# Mutating a nanobody against ribosomal protein uL24B

Target, the eukaryotic large ribosomal subunit protein uL24B: MAKQSLDVSSDRRKARKAYFTAPSSERRVLLSAPLSKELRAQYGIKALPIRRDDEVLVVRGSKKGQEGKISSVYRLKFAVQVDKVTKEKVNGASVPINLHPSKLVITKLHLDKDRKALIQRKGGKLE

Starting nanobody (VHH): EVQLLESGGGEVQPGGSLRLSCAASGFTVSDYIMSWYRQAPGKQREWVSTILADGRILYAESVKGRFTISRDNAKNTLYLQMSSLRAEDTAVYYCAKLRGGSDSDSSGSRYYWGQGTLVTVKP

The predicted pose of the binder on its target:
Amino acid sequence: MAKQSLDVSSDRRKARKAYFTAPSSERRVLLSAPLSKELRAQYGIKALPIRRDDEVLVVRGSKKGQEGKISSVYRLKFAVQVDKVTKEKVNGASVPINLHPSKLVITKLHLDKDRKALIQRKGGKLE
Amino acid sequence: EVQLLESGGGEVQPGGSLRLSCAASGFTVSDYIMSWYRQAPGKQREWVSTILADGRILYAESVKGRFTISRDNAKNTLYLQMSSLRAEDTAVYYCAKLRGGSDSDSSGSRYYWGQGTLVTVKP
Repeated sequence: MAKQSLDVSSDRRKARKAYFTAPSSERRVLLSAPLSKELRAQYGIKALPIRRDDEVLVVRGSKKGQEGKISSVYRLKFAVQVDKVTKEKVNGASVPINLHPSKLVITKLHLDKDRKALIQRKGGKLE
Repeated sequence: EVQLLESGGGEVQPGGSLRLSCAASGFTVSDYIMSWYRQAPGKQREWVSTILADGRILYAESVKGRFTISRDNAKNTLYLQMSSLRAEDTAVYYCAKLRGGSDSDSSGSRYYWGQGTLVTVKP
């Protein structure tokens, strides 16, 4: 079914409003983190969009030096949560903290067929 | 066959210095993320310092300015130079190699660990 609108006001107003009000798909791709040097050598790429189940090292901030598996990715908050990377409250409860991918280095990739295709599309290798 | 062999621990007076060594085999130290951890009696293992393969260095706040991590690629050895030692630095110190992405095995540990070397700071 064709869903295209040819209304001139629809094209101009909707395009302008979408550009300024909704996050673009490029911003969602900006949730990328650098790969470790080992991974860069192995796969031939420097960074990837971060995914659930990737393993990372925290390299900046109060939790630097901690490592773990990505448990949640929150694109609208520009944040991820890493398992076992938490803060303790005065009542003793552990709560996850939000981390920006720029404070992380990917140390192990979660590979599925979509991820492998992405690596190849970026000019990397899978051997 | 990753092997990590720590040495250099011992007894030292407060304010003193020690250099810990971690001789590595089965891999090239400069290609991987390497860390020092420590575990005091009755406490959980605590991160001390990390050197990334690209040379970036991280320190725990409790040791920053007193400890220096380094590596010698010719000897394939990781070092921790400790100075201004305090009683709270008493612990078994462990060298650790972070498991890389080419290690596709599913072993549960995120690190390969050495046996540890004891550092005791006596009053």

The site spans target strands carrying Glu55, Leu57, Glu67, Thr107 and Lys108, a helical stretch from Lys37 to Gln42, and a loop containing Val59 and Lys64. Initially, the nanobody's CDR1 and CDR2 cover Leu57 and reach the helix, CDR3 meets both strands and helix, and the framework touches Lys64. Numbering is sequential along each chain and follows no antibody scheme.

All structures here are modeled, so every effect on binding is a prediction. Each trial is compared with the parent sequence, the best design up to that point.

## Trial 1: Asp31→Met/Arg56→Gly

Asp31→Met/Arg56→Gly is expected to reduce affinity sharply. In the parent sequence, Asp31 in CDR1 only grazes target Glu38, and Arg56 in CDR2 only grazes target Val59. The variant cannot be placed reliably on the target, which such faint contacts do not explain.

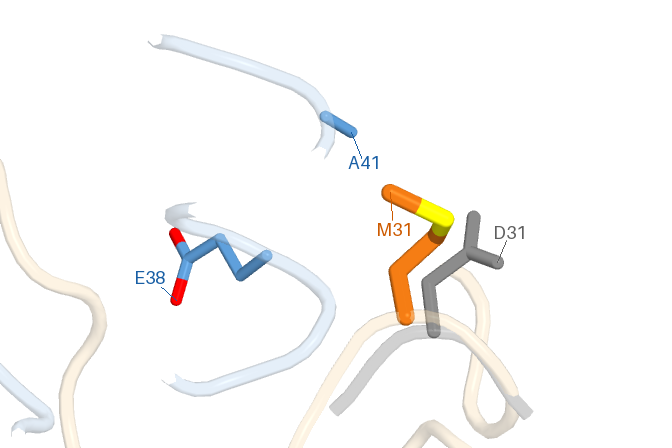
Asp31→Met is shown near target Glu38 and Ala41, with the old side chain gray, the new one orange and target residues blue. These views use one predicted model apiece and draw its polar contacts as dashes; only those that persist from model to model count as bonds in the text.

## Trial 2: Ile33→Leu/Gly101→Leu

Ile33→Leu/Gly101→Leu is expected to hurt badly. Binder Ile33 rests on target Leu57, while Gly101 in CDR3 hydrogen-bonds to target Thr107, backbone to backbone. No dependable binding mode emerges after the change. Altered branching at 33 or added bulk at 101 could be responsible.

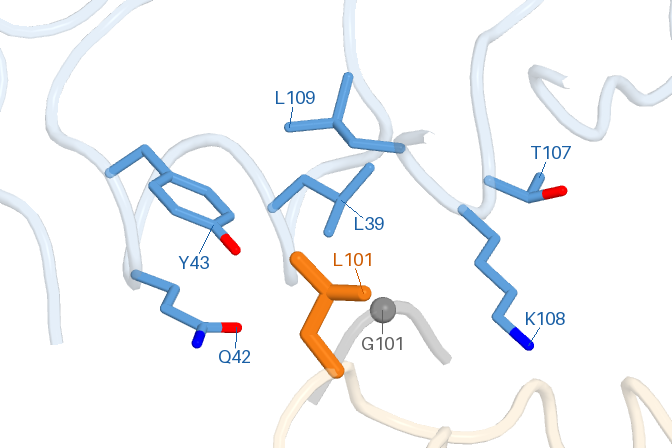
Gly101→Leu is shown with target Leu39, Gln42, Tyr43 and Thr107 to Leu109.

## Trial 3: Leu98→Thr

Leu98→Thr is expected to reduce affinity greatly. This CDR3 leucine lies against target Thr107, and the variant has no convincing placement. Threonine is shorter and more polar, so it probably fills the space less well.

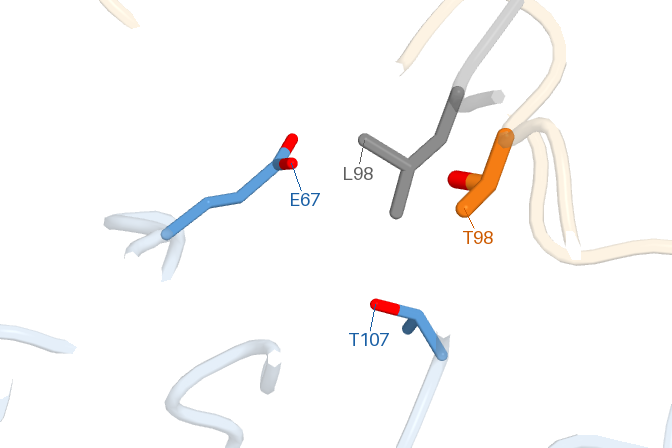
Leu98→Thr appears beside target Glu67 and Thr107.

## Trial 4: Arg99→Glu

Reversing a CDR3 charge with Arg99→Glu is expected to hurt severely. Binder Arg99 sits near the similarly positive target Lys108, so glutamate might seem a better match, yet the modeled complex becomes uncertain. Repulsion from nearby target Glu55 may outweigh any benefit.

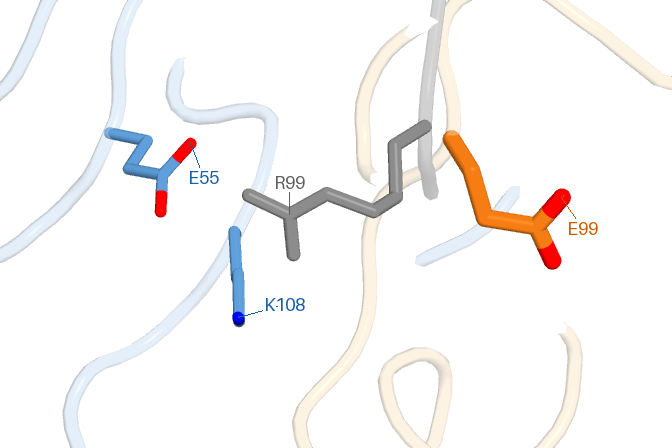
Arg99→Glu is drawn with target Glu55 and Lys108.

## Trial 5: Asp54→Glu

Asp54→Glu is expected to enhance affinity and joins the parent sequence. Both acids at this CDR2 position form a salt bridge with target Arg40, but binder Arg56 now also settles against target Val59. The extra methylene may let the loop sit more comfortably while keeping the charge pair.

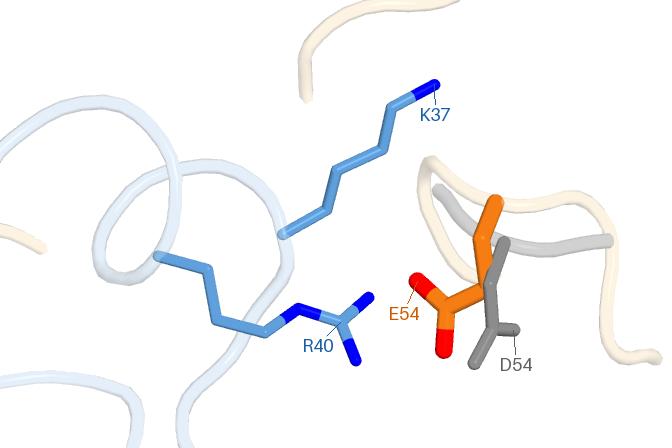
Asp54→Glu is shown near target Lys37 and Arg40.

## Trial 6: Leu98→Arg

Leu98→Arg is expected to reduce affinity. Where leucine leaned on target Thr107, arginine hydrogen-bonds to it and forms salt bridges with target Glu55 and Glu67. Binder Arg99 also escapes its like-charge contact with target Lys108. However, binder Glu54 loses target Arg40, and binder Gly101 loses its backbone bond to Thr107. The new attractions apparently cost too much elsewhere.

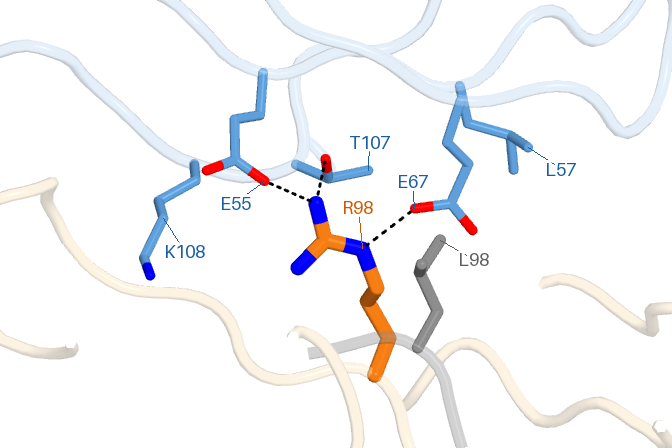
Leu98→Arg appears among target Glu55, Leu57, Glu67, Thr107 and Lys108.

## Trial 7: Arg99→Ser/Ser102→Leu

Together, Arg99→Ser/Ser102→Leu are expected to hurt greatly. In the current parent sequence, Arg99 pairs with target Glu55 despite nearby Lys108, and Ser102 just brushes target Gln42. The variant finds no credible fit. Losing the salt bridge is a plausible cause, though the bulkier leucine may contribute.

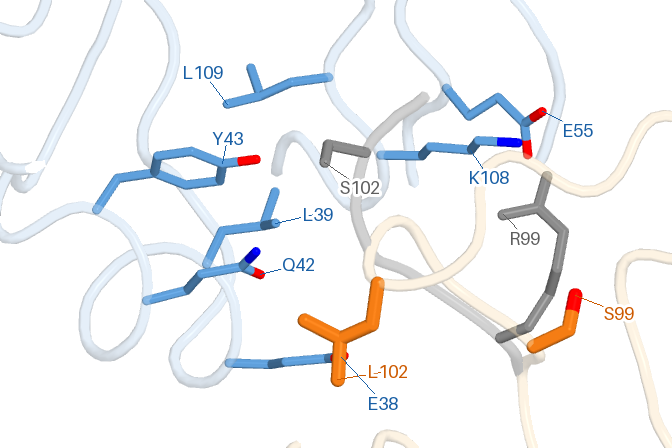
Arg99→Ser/Ser102→Leu is overlaid on the earlier design's pose, with target residues including Glu38, Gln42, Glu55 and Lys108.

## Trial 8: Arg99→Trp

A large reduction in affinity is expected from Arg99→Trp. Tryptophan is big but neutral, so it cannot replace the salt bridge to target Glu55, and the binder's placement becomes unreliable. Alongside the glutamate and serine variants, this suggests that positive charge and flexible reach matter here.

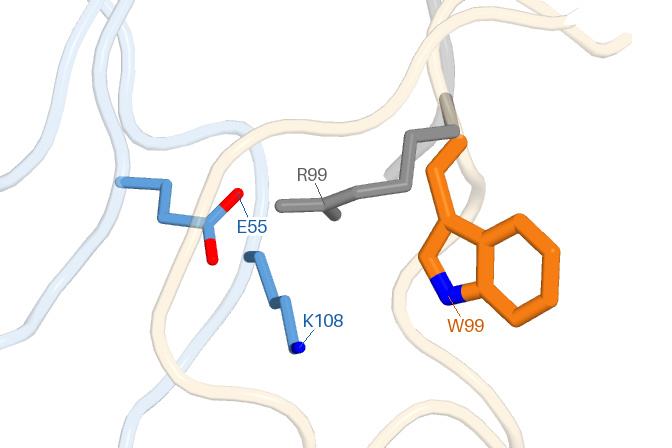
Arg99→Trp is shown beside target Glu55 and Lys108.

## Trial 9: Tyr111→Asp

Tyr111→Asp is expected to reduce affinity steeply. The CDR3 tyrosine lies against target Glu67, and no trustworthy complex emerges with aspartate. Removing the ring and putting an acid near another acid could both be costly.

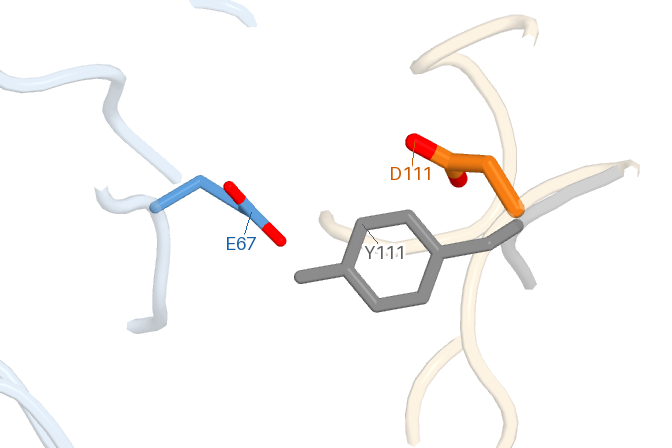
Tyr111→Asp is overlaid on the earlier design's pose beside target Glu67.

## Trial 10: Tyr111→Ala

Tyr111→Ala is also expected to hurt badly, again leaving the binding mode unresolved. Alanine is uncharged, so repulsion cannot account for both results. Binder position 111 seems to need a side chain long enough to engage target Glu67.

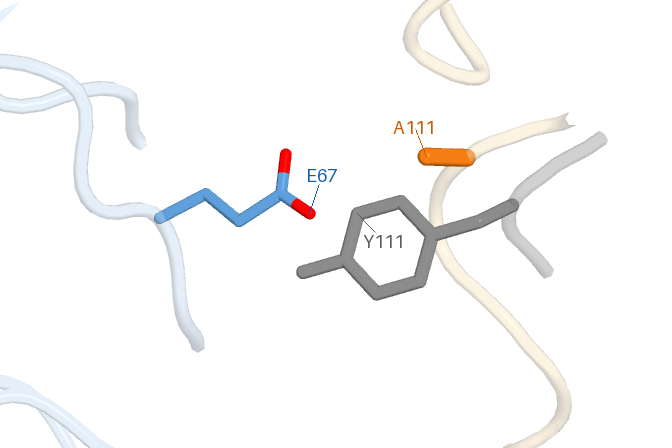
Tyr111→Ala is drawn with target Glu67.

## Trial 11: Thr50→Phe/Leu58→Tyr

The CDR2 mutations Thr50→Phe/Leu58→Tyr are expected to reduce affinity drastically. Binder Thr50 scarcely reaches target Leu57, while binder Leu58 nestles against target Val59. The variant lacks a reliable fit, perhaps because one or both aromatic rings crowd this hydrophobic patch.

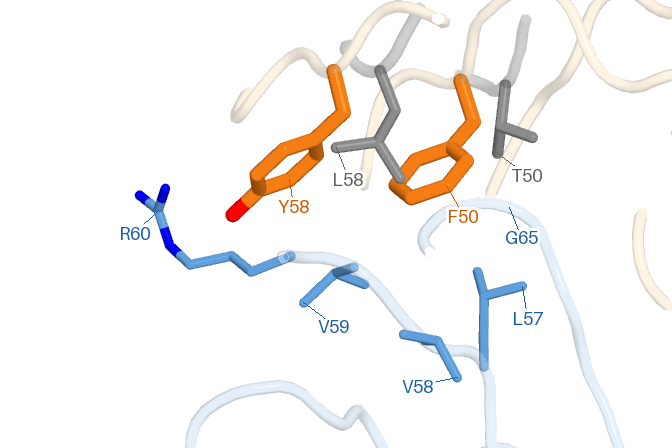
Thr50→Phe/Leu58→Tyr appears with target Leu57 to Arg60 and Gly65.

## Trial 12: Tyr32→Lys/Tyr111→Lys

Tyr32→Lys/Tyr111→Lys is expected to enhance affinity greatly, and both mutations enter the parent sequence. Each tyrosine rested against a glutamate, and each lysine turns that contact into a salt bridge: Lys32 in CDR1 with target Glu38, and Lys111 in CDR3 with target Glu67.

Elsewhere, binder Ser102 gains a backbone hydrogen bond with target Glu38. Binder Asp105 pairs with target Lys108, though it also approaches the like-charged Glu55, and binder Arg99 is no longer close to Lys108. Better charge matching probably underlies the gain, but neither lysine can be credited alone.

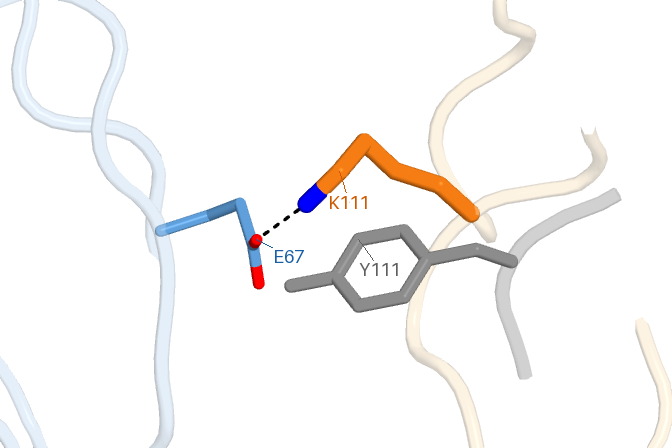
Tyr111→Lys is shown beside target Glu67.

## Trial 13: Gly101→Arg/Arg110→Gln

Gly101→Arg/Arg110→Gln is expected to hurt severely. In the parent sequence, Gly101 makes backbone hydrogen bonds with target Thr107 and Lys108. Binder Arg110 bridges to target Glu55 and Asp83 and lies over Glu67 and Gly68. Neither replacement keeps a consistent target contact. Binder Lys32 and Ser102 also lose bonds to target Glu38, as does binder Asp103 to target Lys108, suggesting a wider disturbance.

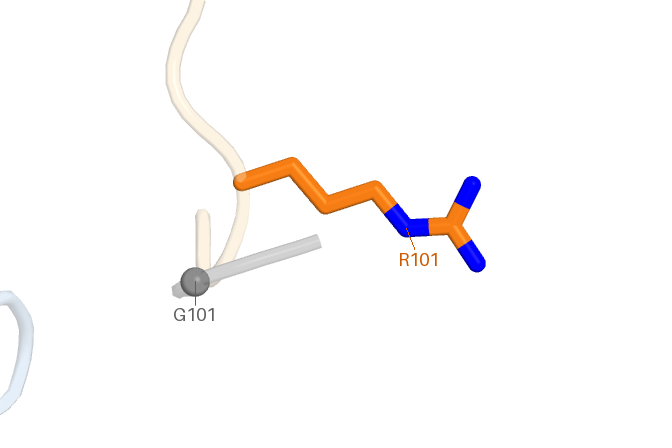
Gly101→Arg is shown with the old binder overlaid on the new pose and no target residue close enough to draw.

## Trial 14: Arg110→Leu

Arg110→Leu is expected to leave affinity about unchanged, so the parent sequence keeps arginine. Leucine gives up the salt bridges to target Glu55 and Asp83 but still covers Glu55, Glu67 and Gly68. It also removes a positive charge near target Lys69. Retained packing and reduced repulsion may offset the lost attraction.

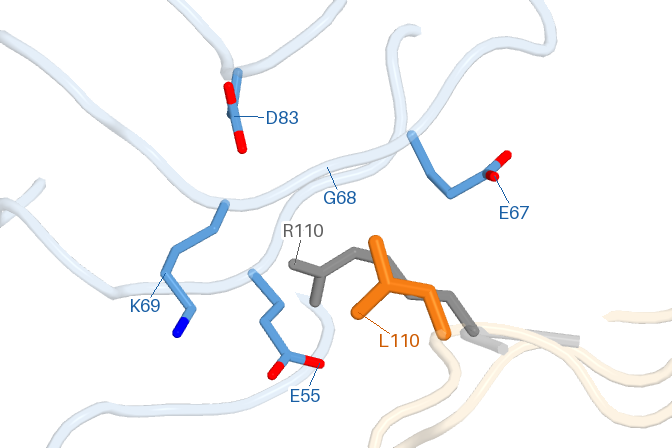
Arg110→Leu appears among target Glu55, Glu67, Gly68, Lys69 and Asp83.

## Trial 15: Gly101→Gln/Asp105→Glu

Little change in affinity is expected from Gly101→Gln/Asp105→Glu, and it is not carried forward. Binder Gln101 trades glycine's backbone bonds for contact with target Leu39, Gln42, Tyr43, Lys108 and Leu109, including a hydrogen bond to the Leu109 backbone. Binder Glu105 keeps the bridge to target Lys108. Meanwhile, binder Arg99 loses target Glu55, and binder Ser102 loses its backbone bond with target Glu38. Gains and losses appear to cancel.

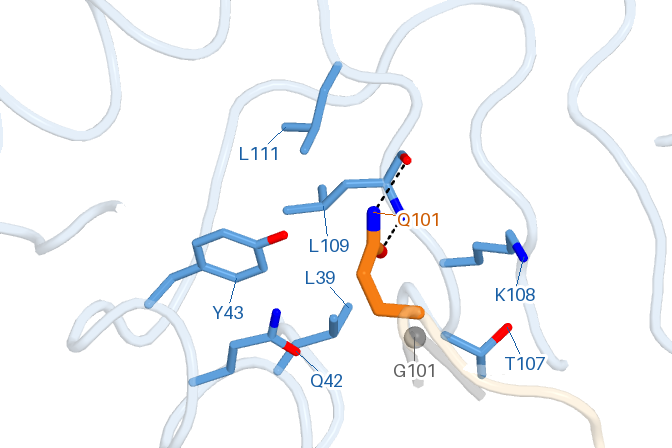
Gly101→Gln is drawn with target residues including Leu39, Gln42, Tyr43, Lys108 and Leu109.

## Trial 16: Gly101→His/Arg110→Asn

Gly101→His/Arg110→Asn is expected to reduce affinity. Binder His101 exchanges the backbone bonds for contact with target Glu38, Leu39 and Gln42, hydrogen-bonding to the last. Binder Asn110 touches and hydrogen-bonds to target Glu67 but lacks arginine's salt bridges. Binder Arg99 and Asp103 also lose their bonds to target Glu55 and Lys108, respectively. The new contacts seem insufficient to repay a looser hold on the strands.

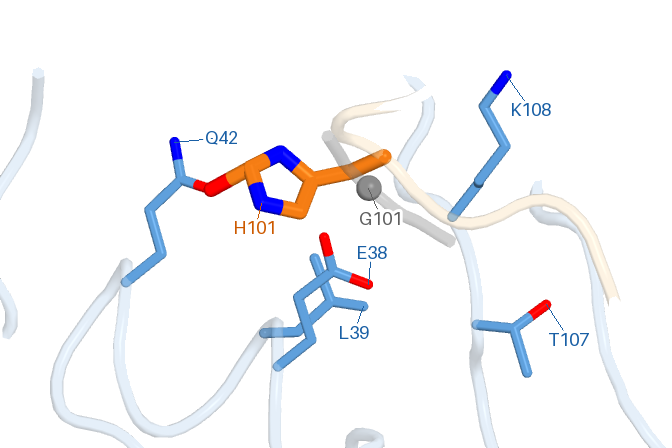
Gly101→His is shown with target Glu38, Leu39, Gln42, Thr107 and Lys108.

## Final design: Tyr32→Lys/Asp54→Glu/Tyr111→Lys

Best design overall: EVQLLESGGGEVQPGGSLRLSCAASGFTVSDKIMSWYRQAPGKQREWVSTILAEGRILYAESVKGRFTISRDNAKNTLYLQMSSLRAEDTAVYYCAKLRGGSDSDSSGSRKYWGQGTLVTVKP

This nanobody carries the mutations from trials 5 and 12. Its interface is modeled with confidence, and it is expected to bind far better than the starting sequence.

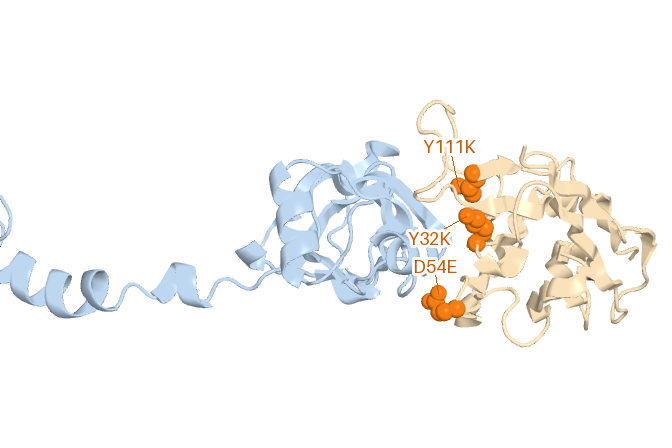
The final complex shows the target in pale blue and the binder in pale orange, with binder Lys32, Glu54 and Lys111 as orange spheres.

## What this target wants from a binder

The predictions favor long, positive side chains facing the target's acids: binder Lys32 at Glu38, Arg99 at Glu55 and Lys111 at Glu67, with the lysines tested only together. Binder Glu61 and Asp105 complement target Lys64 and Lys108. Glutamate is favored over aspartate at binder position 54, although its bridge to target Arg40 is not among the final contacts.

The favored designs also keep binder Ile33, Leu52, Leu58 and Leu98 over target Leu57 and Val59, and binder Gly101 bonded to the Thr107 backbone. There is some latitude in CDR3: position 110 accepts leucine, and 101 accepts glutamine alongside Glu105, neither with a predicted gain.

The predictions argue against short side chains at binder position 111, replacing Leu98 or Arg99, and placing aromatic rings at both 50 and 58. They also disfavor Met31 with Gly56, and leucine, arginine or histidine at 101 in the combinations tried. Added salt bridges appear to help when the surrounding contacts survive.